A leucine in a loop of the target, the Halobacterial output domain-containing protein from Halobacteria, stood out at this site, surrounded by nonpolar side chains of an 87-residue minibinder. Beside it, the binder's second and third strands each paired with a target strand.

Target sequence: MGTRVHLDDWDAVREQLRRFGESGDVTADGERIRVEFGSAHVDVSRTGRVSTGMPLHDFEQDEPVDLVVDHESGSLTVEGDDVSYTFRRPGG

Starting binder: HKLSLEEYLEKIEKLEPIEHKGVRFVLKAEGLKEKFGPGTTPEDVSDATVIVKYPNGEILEVEAIKEFEKRMGISLEEFIKIIRENQ

Predicted starting complex, target first:
Amino acid sequence: MGTRVHLDDWDAVREQLRRFGESGDVTADGERIRVEFGSAHVDVSRTGRVSTGMPLHDFEQDEPVDLVVDHESGSLTVEGDDVSYTFRRPGG
Amino acid sequence: HKLSLEEYLEKIEKLEPIEHKGVRFVLKAEGLKEKFGPGTTPEDVSDATVIVKYPNGEILEVEAIKEFEKRMGISLEEFIKIIRENQ
Repeated sequence: MGTRVHLDDWDAVREQLRRFGESGDVTADGERIRVEFGSAHVDVSRTGRVSTGMPLHDFEQDEPVDLVVDHESGSLTVEGDDVSYTFRRPGG
Repeated sequence: HKLSLEEYLEKIEKLEPIEHKGVRFVLKAEGLKEKFGPGTTPEDVSDATVIVKYPNGEILEVEAIKEFEKRMGISLEEFIKIIRENQ
């Protein structure tokens, strides 16, 4: 069961991504948040752009989306109208 | 029967991205040497799933590790071993 936040609720996005990234490194300013887990990363911008990268793939999108953060399973889902992408946090 | 590391890297760069309505999902091996250290295991490689719903009702579901292994003809474990051998 995850927590759903919309990217226009920036304070909620910051809170969820900070918690999601506690096992890694979180850097943030007023325009974007980057979470790093060694070989993997998630970048979320205030403008709505989300990108992720890890050794075997890159993902990016620039549509309005929701984020669904499941801290117990260690997953982050990026949900748009027709595409969803689920990132699994290294280490769980 | 096995390819060299260089041949595998070339093969990965030719894989087609999945693109739909401003979304891009690309299988890569770019920077894997820099990101994998000694002792790295397949469990250290995060997985991902992308799901695309097309207008005709069809659904494409792609899991990154499975798709990598399918397209490359090599298990992730064996590929990591090849990378280590070339470090």

All structures and binding effects described here came from computational prediction, and none was measured in a laboratory. Each candidate carried mutations in the binder and was compared with the baseline, the best design up to that point.

The first candidate combined R24D in the second strand with I51L in the third, where the backbone hydrogen-bonded to target E60 and S84, respectively. The pair left predicted binding about unchanged and was not kept. Both bonds persisted, probably because they depended little on the side chains.

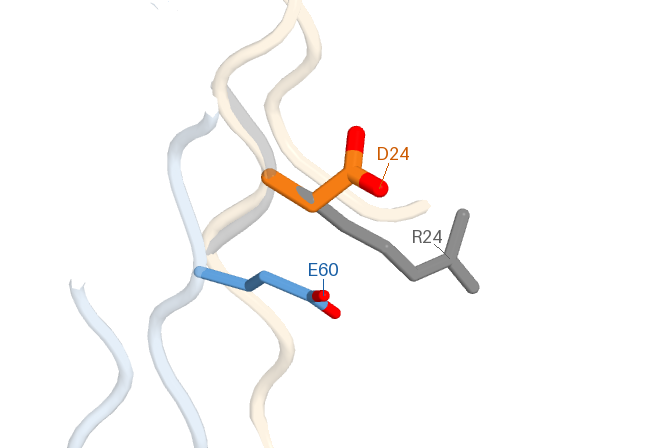
R24D beside target E60, with the old side chain gray, the new one orange and the target's residues blue. Here and below, any dashes link polar atoms that lie close in one sampled model; only those that persist from model to model count as bonds in the text.

F25L replaced a second-strand ring that lay against target H57, F59 and Y85. The model suggested that it hindered recognition of the target, so F25 stayed. Leucine reached H57 and F59 but not Y85, and a new contact between binder V50 and that tyrosine apparently did not compensate.

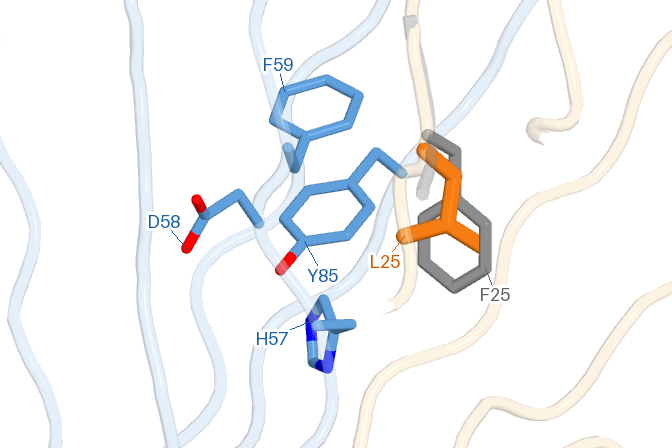
F25L with target H57, D58, F59 and Y85.

K28S and D44S changed loop residues. K28 had a salt bridge to target D58 and a backbone bond to L56, while D44 grazed target S39 and P90. Predicted affinity stayed about where it was, and the baseline stood. S28 kept only the backbone bond and S44 still brushed P90, suggesting that the salt bridge was dispensable.

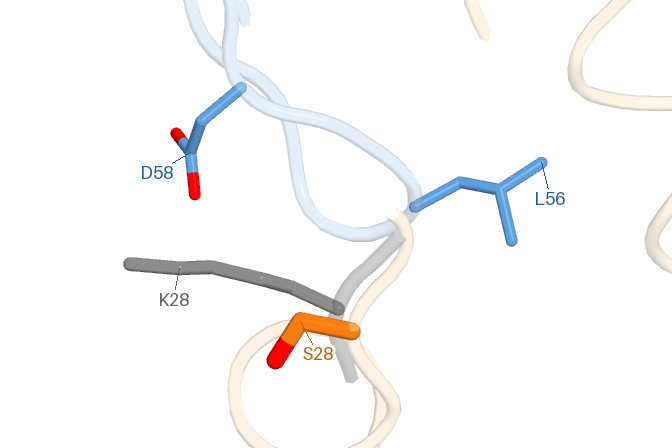
K28S with target L56 and D58.

S46G removed a loop serine that hydrogen-bonded to the backbone of target R88 and leaned on P90. Its effect on modelled binding was to strengthen it greatly, and this candidate became the baseline. Glycine only skimmed target M54, while binder K28 gained contact with target P55 and L56. Glycine's backbone freedom may have let the loop before the third strand settle more comfortably.

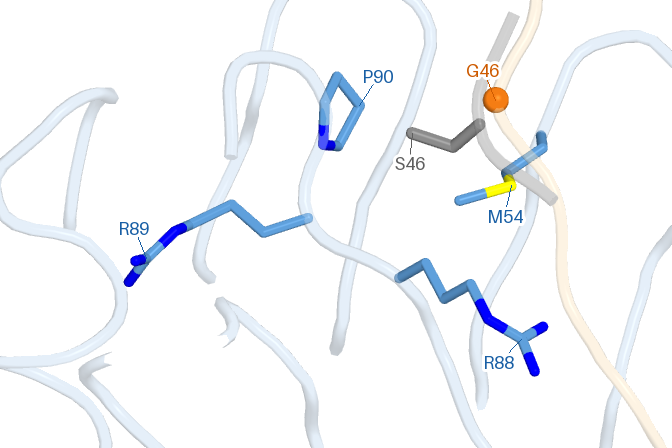
S46G with target M54, R88, R89 and P90.

I51F and K53T altered third-strand residues whose backbones bonded to target S84 and D82. This variant's computed binding was on par with that of the baseline, which was retained. The same bonds formed, again suggesting that the main chain did the work at these positions.

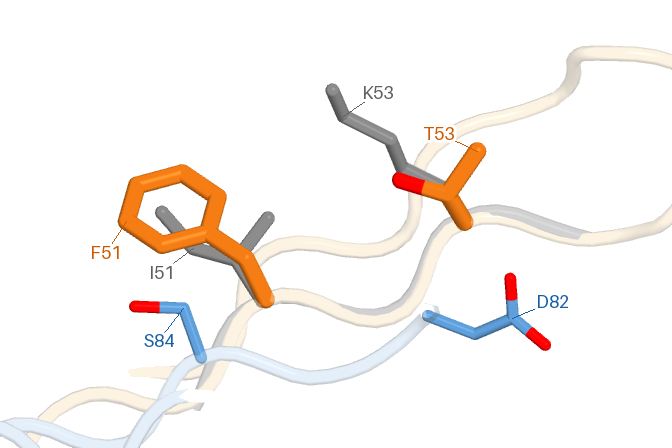
I51F and K53T with target D82 and S84.

G22K was paired with F68Y. The loop glycine had a backbone bond to target D62, and F68, in the second helix, rested on target L56. The mutations left predicted binding essentially unchanged and were dropped. K22 added contacts with target D62 and E63, and Y68 hydrogen-bonded to the L56 backbone. These polar gains may only have repaid the cost of displacing water.

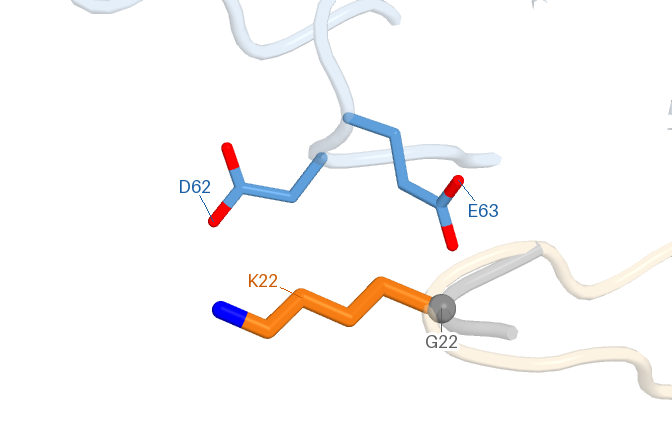
G22K with target D62 and E63.

V23A and V50L changed the second and third strands, where V23 touched target F59, Q61 and V83, and V50 touched target Y85. The model suggested that they enhanced recognition, and both entered the baseline. A23 still met F59 and V83 and bonded through its backbone to Q61. L50 now lay against F59, while binder V52 lost contact with V83. Redistributing bulk may have improved the fit around F59, though neither mutation was tested alone.

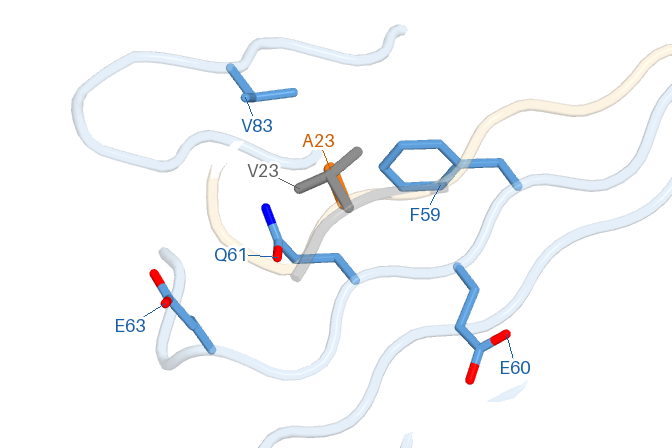
V23A with target F59, E60, Q61, E63 and V83.

A23W enlarged the alanine beside target F59 and V83, and L76V shortened a third-helix residue that scarcely reached target L56. Expected affinity remained about where it was, and neither was kept. V76 contacted L56, and tryptophan spread as far as target E63, V65, V78 and G80. Losses may have offset this, as binder G22 gave up its bond to target D62 and binder F25 its contact with F59.

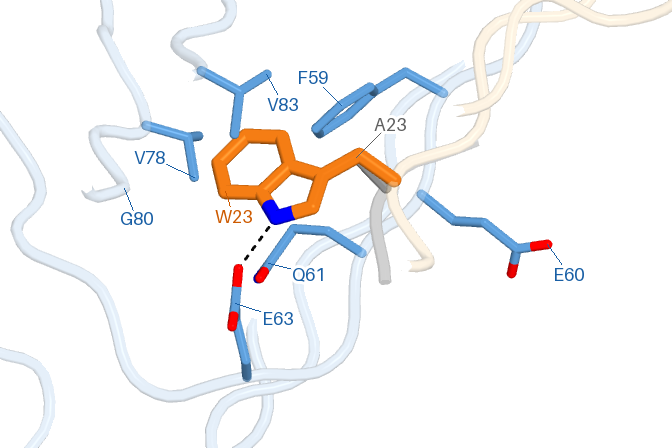
A23W with target F59, E60, Q61, E63, V78, G80 and V83.

A23N put a polar group beside target F59 and V83, while K28I replaced a lysine that by now ran along target M54 through D58. What the pair did to predicted binding was weaken it severely, and it was rejected. The model could not place this binder reliably, so no new contacts could be read. A buried amide or a branched residue in the loop could each have been responsible.

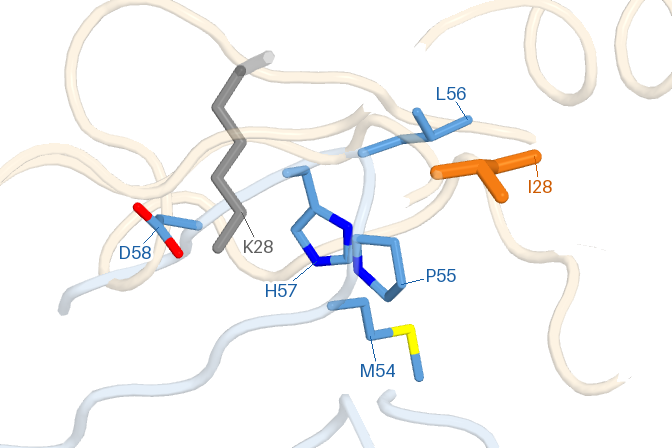
K28I laid onto the earlier design's pose, with target M54, P55, L56, H57 and D58.

L27Y and F36W changed a second-strand leucine that grazed target L56 and H57 and a loop phenylalanine resting on target P55. Computed binding was on par with that of the baseline, which stayed. Y27 settled against L56 and H57, and W36 covered P55 and L56. Binder K28 and A64 lost side-chain contact with L56 and H57, respectively, perhaps cancelling the gains.

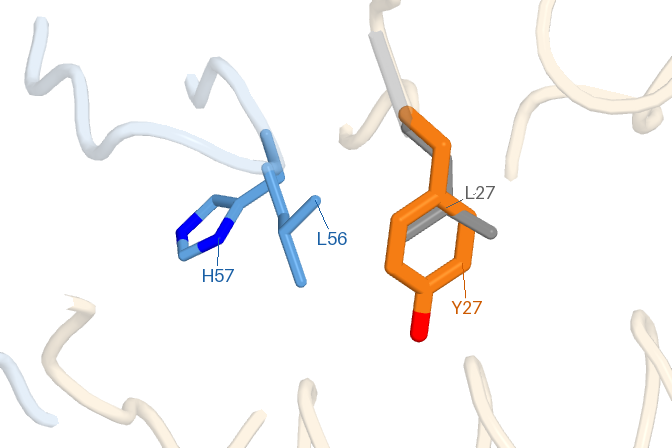
L27Y with target L56 and H57.

F25I put a branched side chain in place of the ring touching target H57, F59 and Y85. It weakened predicted binding and was discarded. Isoleucine kept H57 and Y85 but missed F59. That contact had been lost before without penalty, so the ring's flat shape may have mattered more.

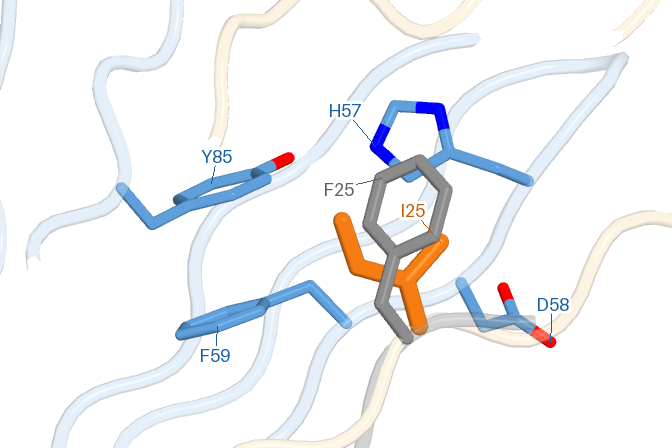
F25I with target H57, D58, F59 and Y85.

L50V and F68Y altered residues lying against target F59 and L56, respectively. The model suggested that they hindered recognition, and the baseline held. V50 traded F59 for target Y85, and Y68 again bonded to the L56 backbone. Since F68Y had been tolerated in another pairing, the shorter side chain at position 50 was the likelier cause.

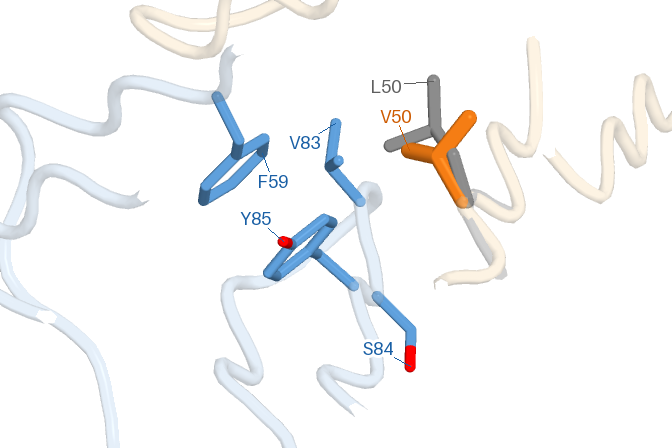
L50V with target F59, V83, S84 and Y85.

A23V came with D47P. A23 touched target F59 and V83 and bonded to Q61, while D47, in the third strand, paired with the backbone of target R88. Modelled affinity ended lower than before, and both were set aside. V23 touched Q61 without the hydrogen bond. P47 kept its backbone bond, but binder T49 lost its own bond to R88. Either crowding by valine or proline's rigidity could have been at fault.

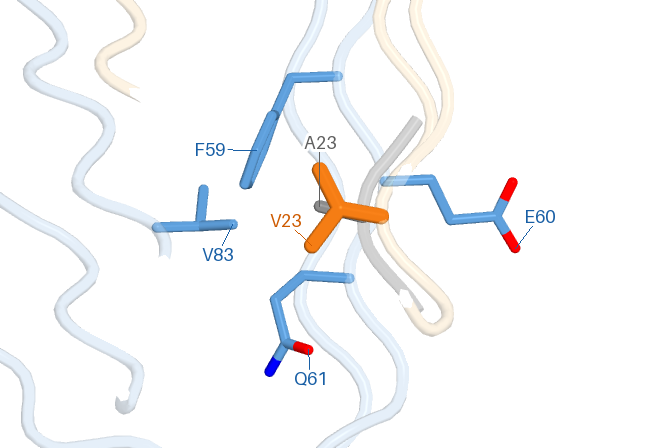
A23V with target F59, E60, Q61 and V83.

L32F changed a loop residue against target P55 and L56, and L50M the leucine against target F59. Their effect on predicted binding was to leave it much as it was, so neither was adopted. F32 kept the same partners, and M50 added target V83 while binder F25 lost F59. Both positions seemed to accept other sizeable nonpolar groups.

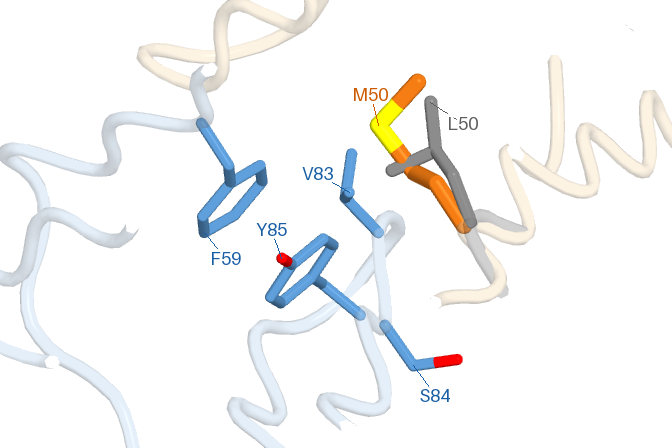
L50M with target F59, V83, S84 and Y85.

L50H alone replaced the leucine touching target F59. This variant's computed binding roughly matched that of the baseline, and leucine stayed. Histidine met target F59 and Y85 and hydrogen-bonded to the S84 backbone, while binder F25 again lost F59. Reaching F59 from position 50 seemed more important than being strictly nonpolar.

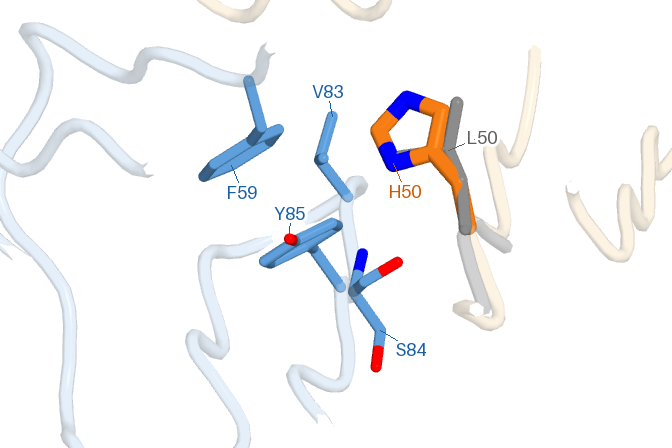
L50H with target F59, V83, S84 and Y85.

F25G removed the side chain lying on target H57, F59 and Y85. It weakened predicted binding and was not kept. Glycine made only glancing contact with target D58 and F59, and binder L32 lost target L56. Deleting the ring probably left a gap over the aromatic patch.

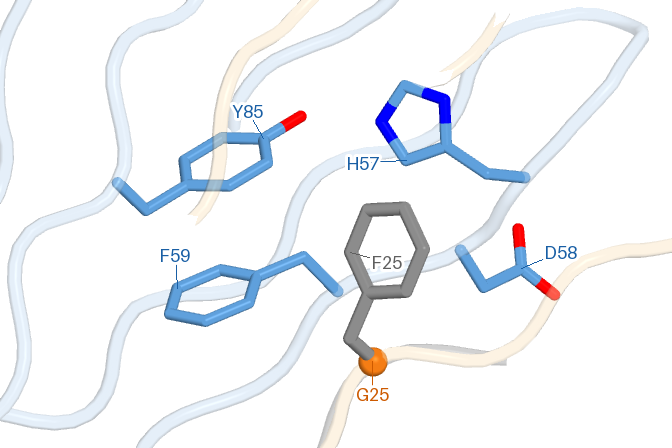
F25G with target H57, D58, F59 and Y85.

L27H and I51F changed the leucine skimming target L56 and H57 and the isoleucine backbone-bonded to target S84. The model suggested little effect on recognition, and the baseline remained. H27 stayed marginal and F51 kept the bond. Elsewhere, binder K21 gained a salt bridge to target D81, possibly balanced by lost packing at binder F25, K28 and A64.

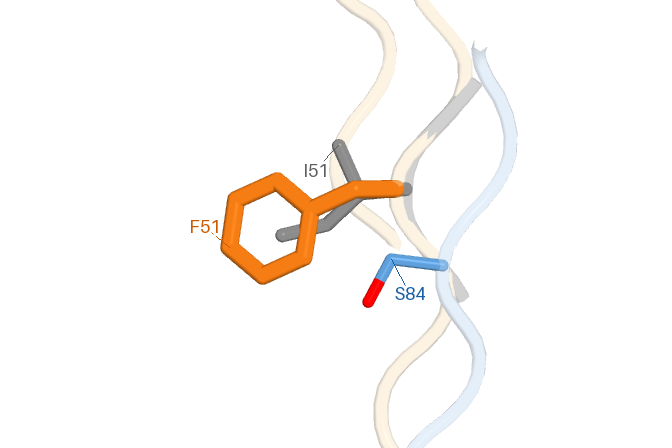
I51F with target S84.

L27Y was next paired with F36L, starting from L27's light touch on target L56 and H57 and F36's contact with target P55. Predicted affinity came out higher than before, and both mutations joined the baseline. Y27 pressed against L56 and H57, and L36 kept P55. This candidate differed from the L27Y and F36W pair only at position 36, so leucine suited that spot better than tryptophan, perhaps by leaving the tyrosine room. The tyrosine's own contribution was not isolated.

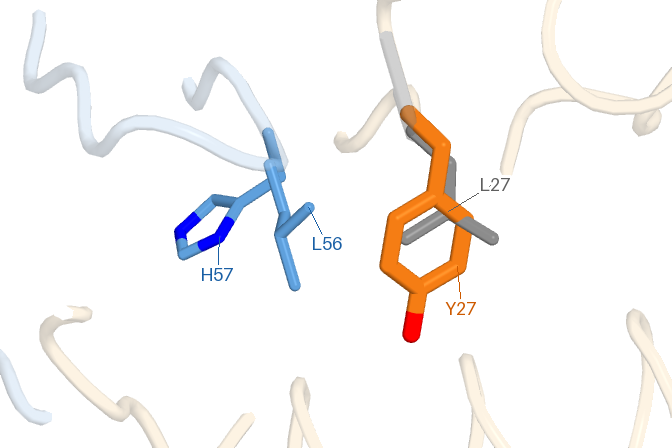
L27Y with target L56 and H57.

V52E put a charge on a third-strand residue that, in this baseline, again touched target V83. Its effect on modelled binding was to weaken it, and valine was retained. E52 left V83 and only brushed target D82. Binder K21 lost its salt bridge to D82, and binder D47 its backbone bond to target R88. A carboxylate was probably ill suited between a nonpolar side chain and another acid.

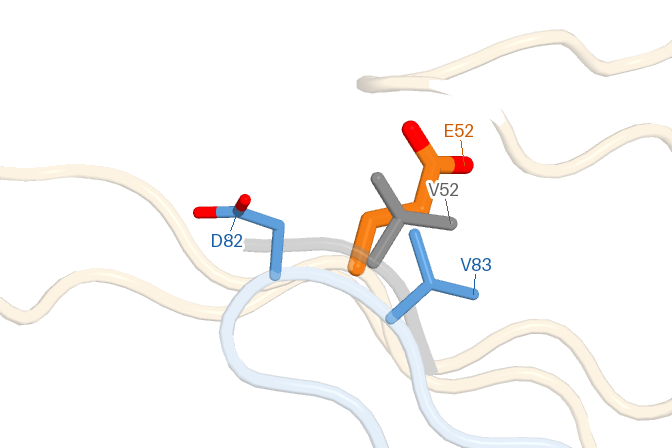
V52E with target D82 and V83.

The best design overall carried V23A, L27Y, F36L, S46G and V50L. It was predicted to bind far better than the start, with a confidently modelled interface.

Final binder: HKLSLEEYLEKIEKLEPIEHKGARFVYKAEGLKEKLGPGTTPEDVGDATLIVKYPNGEILEVEAIKEFEKRMGISLEEFIKIIRENQ

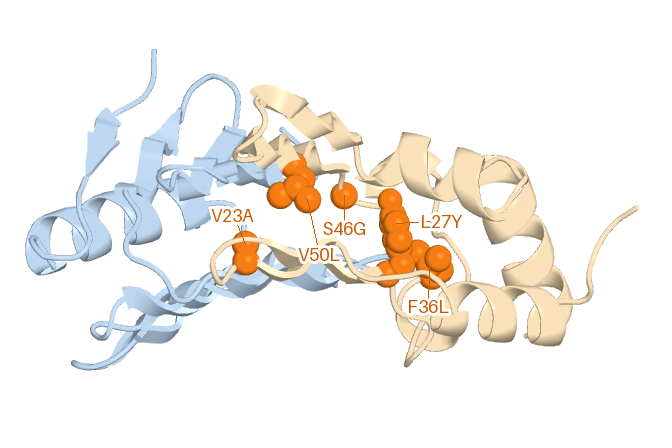
The final complex, with the target pale blue, the binder pale orange and side chains that differ from the start as orange spheres.

The predictions favored a binder that paired its backbone with both target strands: binder positions 22, 24, 26 and 28 with target D62, E60, D58 and L56, and positions 47, 49, 51 and 53 with target R88, T86, S84 and D82. The side chains tried at 24, 51 and 53 made little difference. Over target H57, F59, V83 and Y85, the preferred binder residues were phenylalanine at 25, valine at 52, and alanine at 23 together with a residue at 50 long enough to reach F59, whether leucine, methionine or histidine. Around target P55 and L56, the predictions favored tyrosine at 27 with leucine at 36, alongside nonpolar contacts from binder 32, 45 and 68. Glycine at 46 gave the largest predicted gain.

The changes to avoid, by the same predictions, were losing the ring at 25, placing an acid at 52, and the pairs L50V with F68Y, A23V with D47P, and especially A23N with K28I. Extra contacts from larger side chains often brought no predicted benefit.